Fitting a minibinder to a bacterial tautomerase-like protein

The surface that the binder covers is formed by short stretches of helix and the loops beside them. It offers a nonpolar patch of leucine, phenylalanine and valine, along with polar side chains, acidic residues and exposed backbone. It belongs to a bacterial 4-oxalocrotonate tautomerase-like domain-containing protein, and the sequence here may be just one domain of it.

Target sequence: MPITVHATEGVLSGDAEQQVFAELTHAFLNRHQLVGNAFLTPNVIGEINVIPKGKSFAGGKPNDIVVIELKVPSFALATPEQKQGFVADATEIVSRATGGRHPKERIFVNMVHAIDGLWGIAGTTYTNTDLLDAVGRAG

The binder is a 91-residue miniprotein whose second helix makes most of the starting contacts, with help from its first helix.

Starting binder sequence: HKKASEKEARKIYKKMKKELERIEKRVDAGEDDEELENELMSLEAQLRVNLRKPGYGEEFKKKLQRMLETVKELKERLRERMARKAAEAAQ

Predicted complex (target, then binder):
Amino acid sequence: MPITVHATEGVLSGDAEQQVFAELTHAFLNRHQLVGNAFLTPNVIGEINVIPKGKSFAGGKPNDIVVIELKVPSFALATPEQKQGFVADATEIVSRATGGRHPKERIFVNMVHAIDGLWGIAGTTYTNTDLLDAVGRAG
Amino acid sequence: HKKASEKEARKIYKKMKKELERIEKRVDAGEDDEELENELMSLEAQLRVNLRKPGYGEEFKKKLQRMLETVKELKERLRERMARKAAEAAQ
């Protein structure tokens, strides 16, 4: 489950980046009541993509942005409560990491659900049933 | 440790039960979209993990097992309805 953060250069410091991904991973697992799950925890992965100054836009004009994108199985963040809760968590996590200097109005959270059976880990495809089984066995 | 786990478990149970009740009403009202099935699968994941956790009392595990059975039944009903509708639309 990749969590990708696109952030304009200077919005997040290097130390803040590590803390953001630790907190995003916890928030994701917590919204599913799955904190500590031995299968999911190492498979919630993250990356940061730094957007050069002057190369990010809002309303067609240069501006600083943060986009948090998730690609997850369709049963993850499936309920309205889970969706809203994670969006709120992620926005607050990033806002705190910037010291409140980056406005929440420029923090976006987007979610993409993978088609069933198109989730690959370690050379193996996982259906939603396969993932449920792996999560359930891992405790 | 066990008492703290039981308090947390009761809180989680109440949330899952409330969510299951909302989902069941939507199923009974004739909703049958993929989003509803995905919500049931998310709840199933939580139930299966909690059923394997040590430290829960027998009565609480029985409640979780009954919820899991209800979730599985609802998933099957949705899949059957969606399959029937797809077959009818292909005619």

Every structure and binding outcome described here is a computer prediction, and none comes from a laboratory measurement. In each round, mutations chosen by a script are applied to the parent sequence, meaning the best binder so far, and the result is compared with that parent.

Round 1. What does A45→L do in the binder's second helix?

Prediction: Computed binding stays about level, so the parent sequence stands. Alanine only grazes the target's L34, L132 and V135, whereas leucine rests against its F75, L132 and V135. Meanwhile, binder Q46 loses contact with target H32 and Q33, and binder V49 with target V135, so gains and losses may cancel.

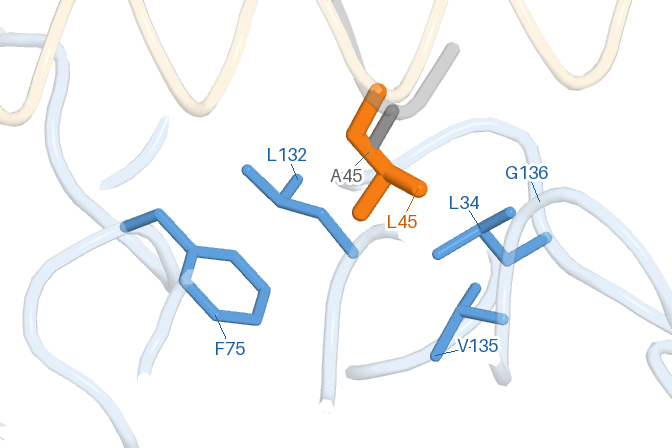
A45→L with target L34, F75, L132 and V135, showing the old side chain in gray, the new one in orange and target residues in blue. Here and below, any dashes link polar atoms that lie close in one sampled model; some don't hold up in repeat predictions, and the text doesn't count them.

Round 2. How does M16→N, in the first helix, compare with the parent sequence?

Prediction: The two come out about even, and the mutation is not kept. Methionine has no stable contact with the target, and asparagine only brushes target Q33. Binder Q46 gains a hydrogen bond to that glutamine, without evident benefit.

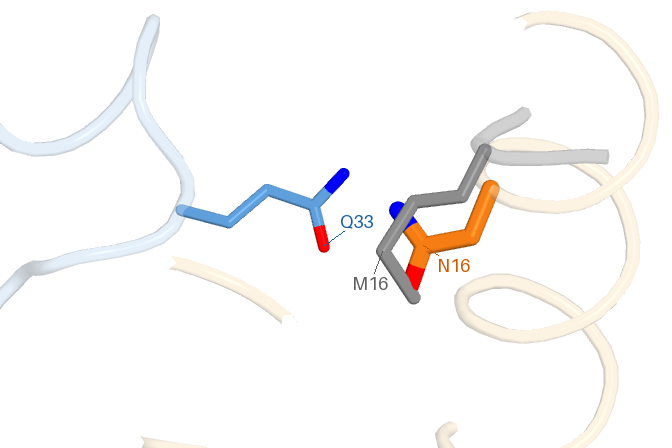
M16→N beside target Q33.

Round 3. What follows when E39→S shortens a side chain on the second helix?

Prediction: Computed binding goes down, and glutamate stays. In the parent sequence it lies against target A78 and T79. Serine may be too short to do the same, but the mutant cannot be placed reliably on the target, so its contacts are unknown.

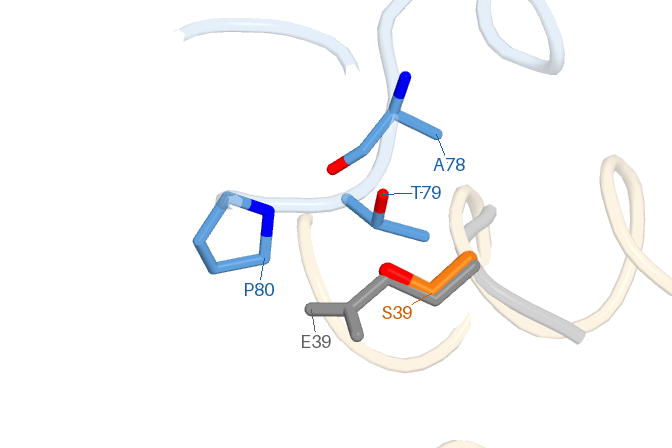
E39→S with target A78, T79 and P80.

Round 4. What is the effect of S42→P, one turn farther along?

Prediction: The mutant comes out far behind in the prediction and is dropped. Serine hydrogen-bonds to target Q82 and to the backbone of target F75. Proline lacks the hydroxyl and tends to distort a helix. Either could explain the loss, though there is no dependable model of this complex to consult.

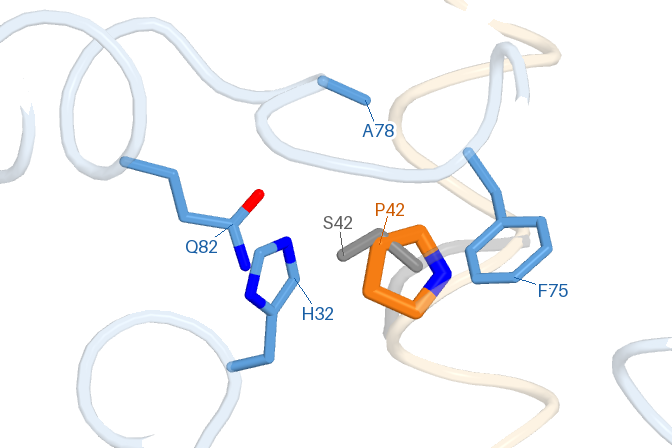
S42→P with target H32, F75, A78 and Q82.

Round 5. How do I12→M and E19→M fare together on the first helix?

Prediction: The pair is computed to be about neutral, and neither is kept. Binder position 12 leans on target Q33 with either side chain. Binder E19 touches target T79 and sits near the similarly charged target E81, while M19 lies against E81 without that repulsion. The apparent relief brings no net gain in this pairing.

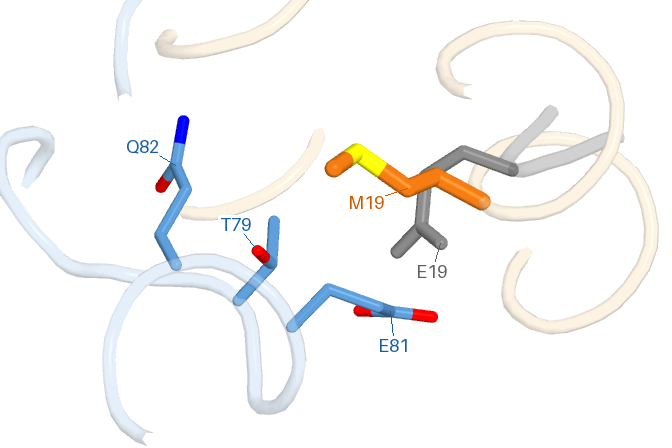
E19→M with target T79, E81 and Q82.

Round 6. What happens with R48→Y and R52→P, both on the second helix?

Prediction: This combination is computed to be unfavorable, so both arginines remain. Binder R48 forms a salt bridge with target D133, and binder R52 hydrogen-bonds to the backbone of target G136 while touching target R137. The mutant's position on the target is uncertain. Proline may disturb the helix, but the effects of the two mutations cannot be separated.

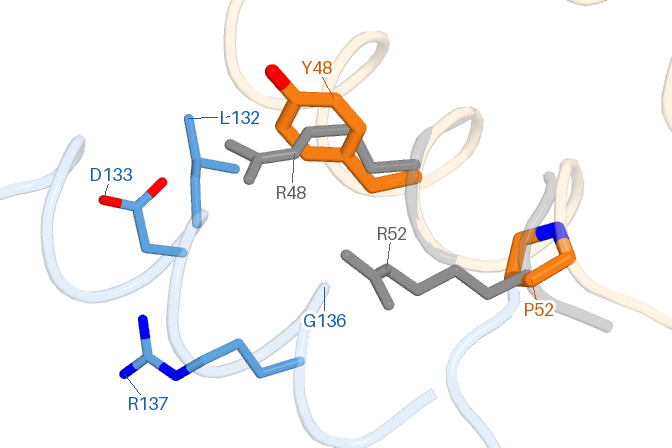
R48→Y and R52→P with target L132, D133, G136 and R137.

Round 7. What about S42→N together with R48→K?

Prediction: Computed binding hardly moves, and the parent sequence is retained. Asparagine reproduces serine's hydrogen bonds to target Q82 and the F75 backbone, and lysine preserves the salt bridge with target D133. Similar chemistry seems to serve, even though binder Q46 slips away from target H32 and Q33.

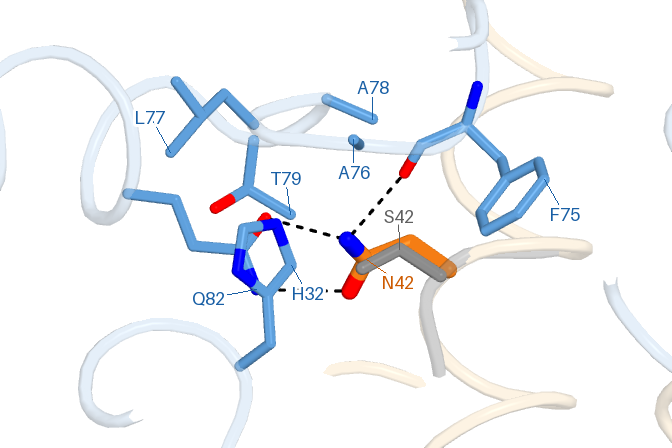
S42→N amid target residues including H32, F75, A78 and Q82.

Round 8. What comes of placing an aromatic ring on the first helix with R22→F?

Prediction: The result is roughly a tie, and arginine stays. It makes only glancing contact with target E81, and phenylalanine finds no lasting partner, so little seems to be lost or gained.

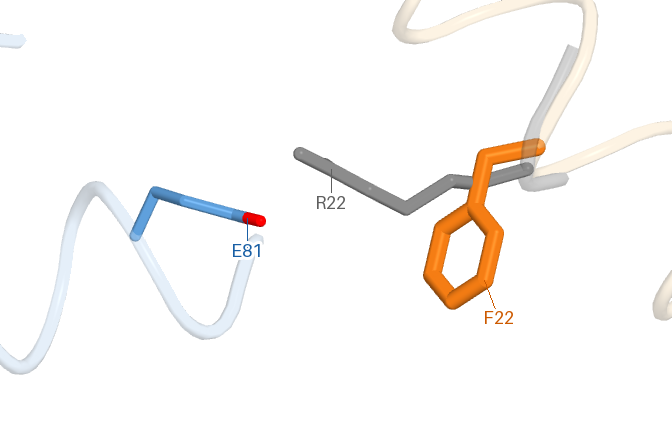
R22→F near target E81.

Round 9. How does the binder respond to R52→Q?

Prediction: Computed binding is essentially unchanged, and the mutation is set aside. Glutamine only skims target G136, giving up arginine's backbone hydrogen bond there and its contact with target R137. Binder R48 settles against target G136, which may compensate.

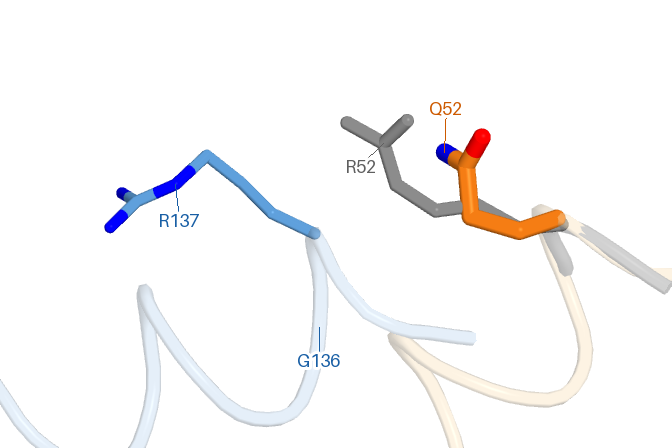
R52→Q with target G136 and R137.

Round 10. What does R48→M do to computed binding?

Prediction: It holds about steady, so R48 remains. Methionine trades the salt bridge with target D133 for packing against target L132 and G136. Together with the earlier lysine, this suggests that a long, flexible side chain can serve here with or without a charge.

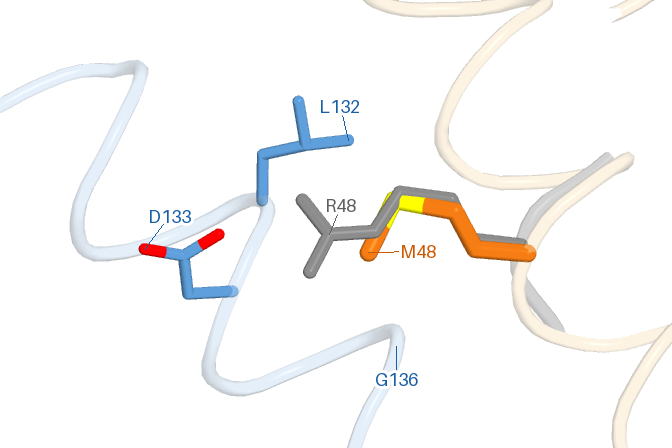
R48→M with target L132, D133 and G136.

Round 11. What is the effect of E19→I on the first helix?

Prediction: Computed binding goes up, and the mutant becomes the parent sequence. Glutamate touches target T79 but holds a negative charge near target E81, whereas isoleucine packs against E81. Removing the repulsion plausibly helps, although binder E39 now sits near E81 itself. Methionine also removes the charge in round 5, without a gain, so either isoleucine's branched shape matters or I12→M masks a benefit there.

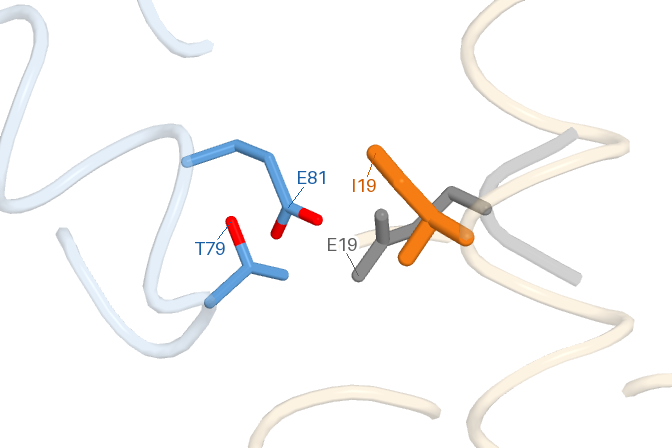
E19→I with target T79 and E81.

Round 12. How do I12→N and Q46→M, one on each of these helices, fare together?

Prediction: They come out ahead in the prediction, and both are carried forward. The partners stay the same, with binder position 12 against target Q33 and binder position 46 against target H32 and Q33. The contacts therefore do not explain the gain, and neither mutation can be credited alone.

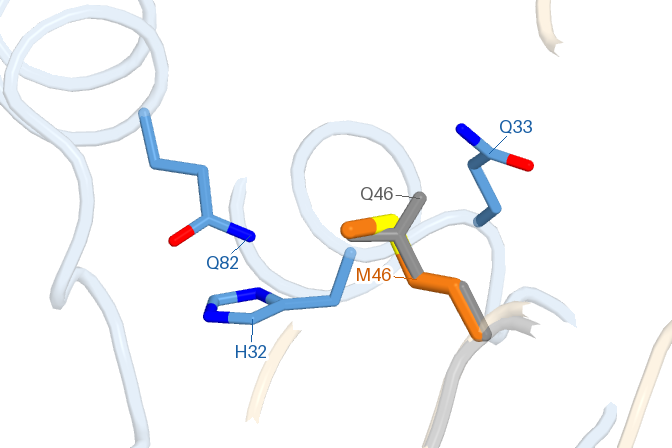
Q46→M with target H32, Q33 and Q82.

Round 13. What happens when E39→K reverses a charge near target E81?

Prediction: Computed binding goes down sharply, and the mutation is discarded. Glutamate rests on target A78 and T79 despite the nearby negative charge. Lysine might look like the natural partner for E81, yet it yields no trustworthy bound arrangement. As serine also does poorly, glutamate's particular fit may matter more than simple charge pairing.

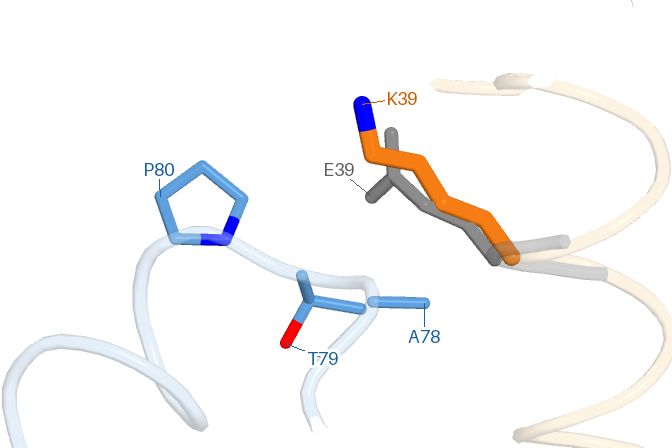
E39→K with target A78, T79 and P80.

Round 14. What does R26→K do on the first helix?

Prediction: The exchange is computed to be about neutral and is not adopted. Neither side chain makes sustained contact with the target, and both are positive, which fits the lack of change.

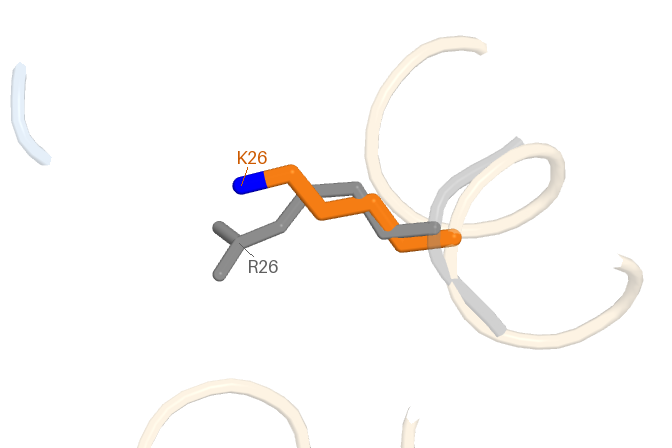
R26→K, with no target residue near enough to be drawn.

Round 15. How does E39→A compare with the parent sequence?

Prediction: It comes out behind, so E39 stays. Alanine scarcely reaches target A78 and T79, where glutamate packs, and binder R22 loses a contact with target P80. The lost packing appears to outweigh any relief from removing a negative charge near target E81.

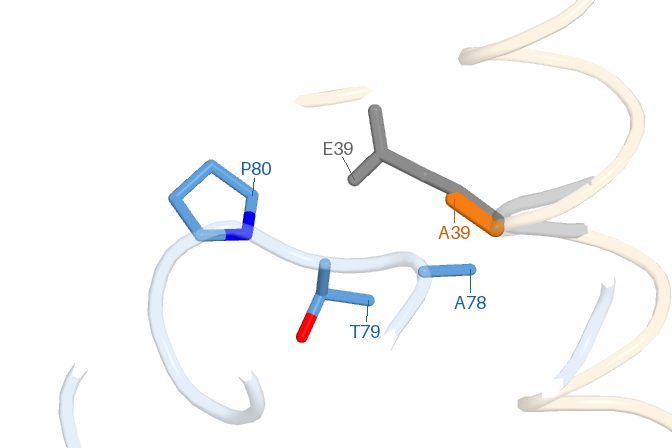
E39→A with target A78, T79 and P80.

Round 16. What does M16→N do in the current parent sequence?

Prediction: This time it is computed to be favorable, and it is kept. Methionine only grazes target Q33, while asparagine hydrogen-bonds to it, amide to amide. In round 2, binder Q46 gains a bond to Q33 instead. The binder now differs at positions 12, 19 and 46, and these new surroundings may leave Q33 available to N16. A mutation's value can depend on its neighbors.

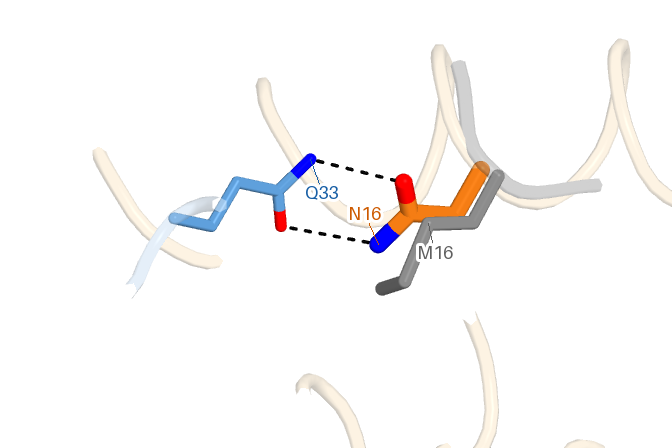
M16→N beside target Q33.

Round 17. What follows from V49→G on the second helix?

Prediction: Computed binding goes up, and glycine joins the parent sequence. Valine contacts target L34, V135 and G139, whereas glycine just brushes L34. Elsewhere, binder A45 gains packing against target F75, and binder N50 gains a hydrogen bond to target Q33. Binder N38 loses its hydrogen bond to target S74, and binder R48 a contact with target L132. Removing bulk may let the helix settle into a better overall position.

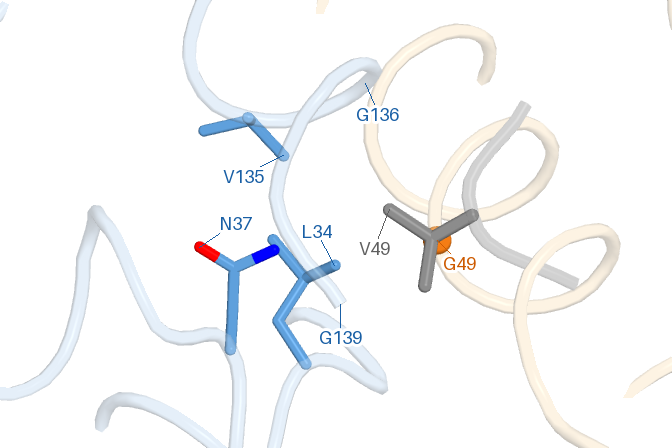
V49→G with target L34, N37, V135, G136 and G139.

Round 18. What comes of E44→D, which shortens an acidic side chain on the same helix?

Prediction: Mutant and parent come out about level, and glutamate is retained. Aspartate lies against target L132, which glutamate hardly reaches, but a charged group probably gains little from meeting a leucine.

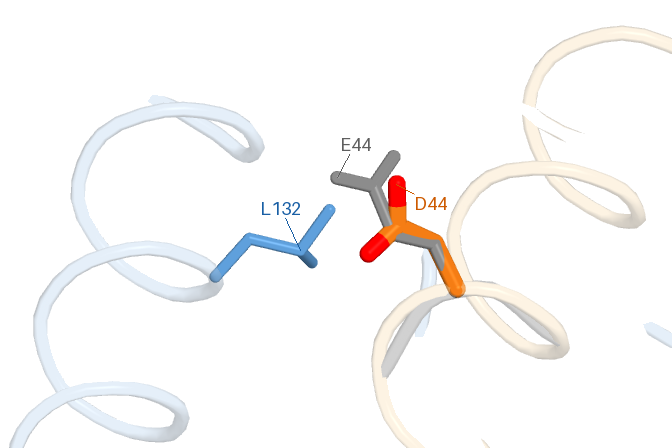
E44→D beside target L132.

Round 19. How does A45→L fare with glycine at binder position 49?

Prediction: Computed binding again shows no real change, and alanine stays. Alanine already contacts target F75, and leucine extends that contact to target L34, L132 and V135. Binder N38 regains its hydrogen bond to target S74, and binder M41 meets target F75. The contacts do not explain why this fuller packing earns nothing.

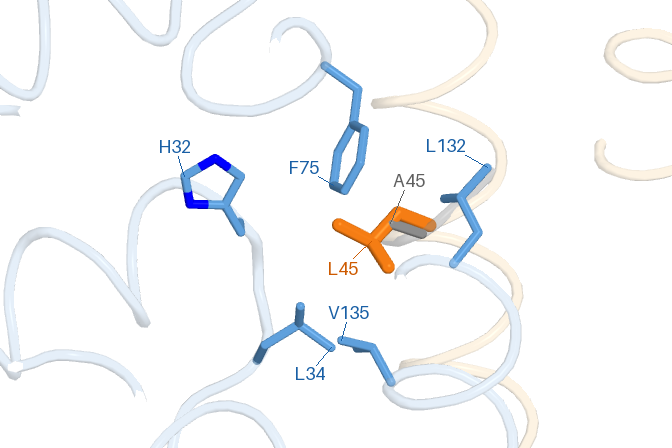
A45→L with target H32, L34, F75, L132 and V135.

The best design overall is the one from round 17, carrying I12→N, M16→N, E19→I, Q46→M and V49→G. It comes out far ahead of the starting binder in the prediction, and its interface is modelled with confidence.

Final binder sequence: HKKASEKEARKNYKKNKKILERIEKRVDAGEDDEELENELMSLEAMLRGNLRKPGYGEEFKKKLQRMLETVKELKERLRERMARKAAEAAQ

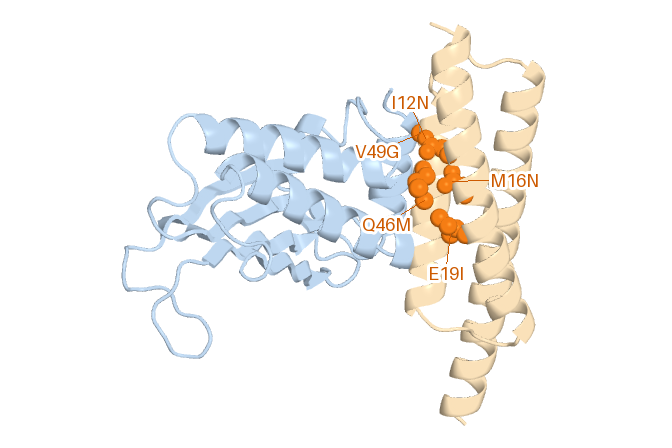
The final complex, with the target in pale blue, the binder in pale orange and side chains that differ from the start as orange spheres.

What, then, does this target want from a binder? On the second helix, the predictions favor glutamate at position 39, against target A78 and T79, and a small hydrogen-bonding side chain at 42, serine or apparently asparagine, for target Q82 and the F75 backbone. Binder M41 and A45 cover the nonpolar patch at target L132 and F75. Leucine at 45 adds no computed benefit, and glycine is preferred to valine at 49. Binder R48 and R52 reach target D133 and the nearby backbone, though methionine at 48 or glutamine at 52 does about as well.

Around target Q33, the predictions favor a hydrogen-bonding asparagine at binder position 16 in the company of N12 and M46, with binder N50 and K53 also bonding to that glutamine. Beside target E81, they favor isoleucine over glutamate at binder position 19, while binder R22 supplies a salt bridge in the final model. The binder changes to avoid, by these predictions, are serine, alanine and especially lysine at 39, proline at 42, and tyrosine at 48 combined with proline at 52.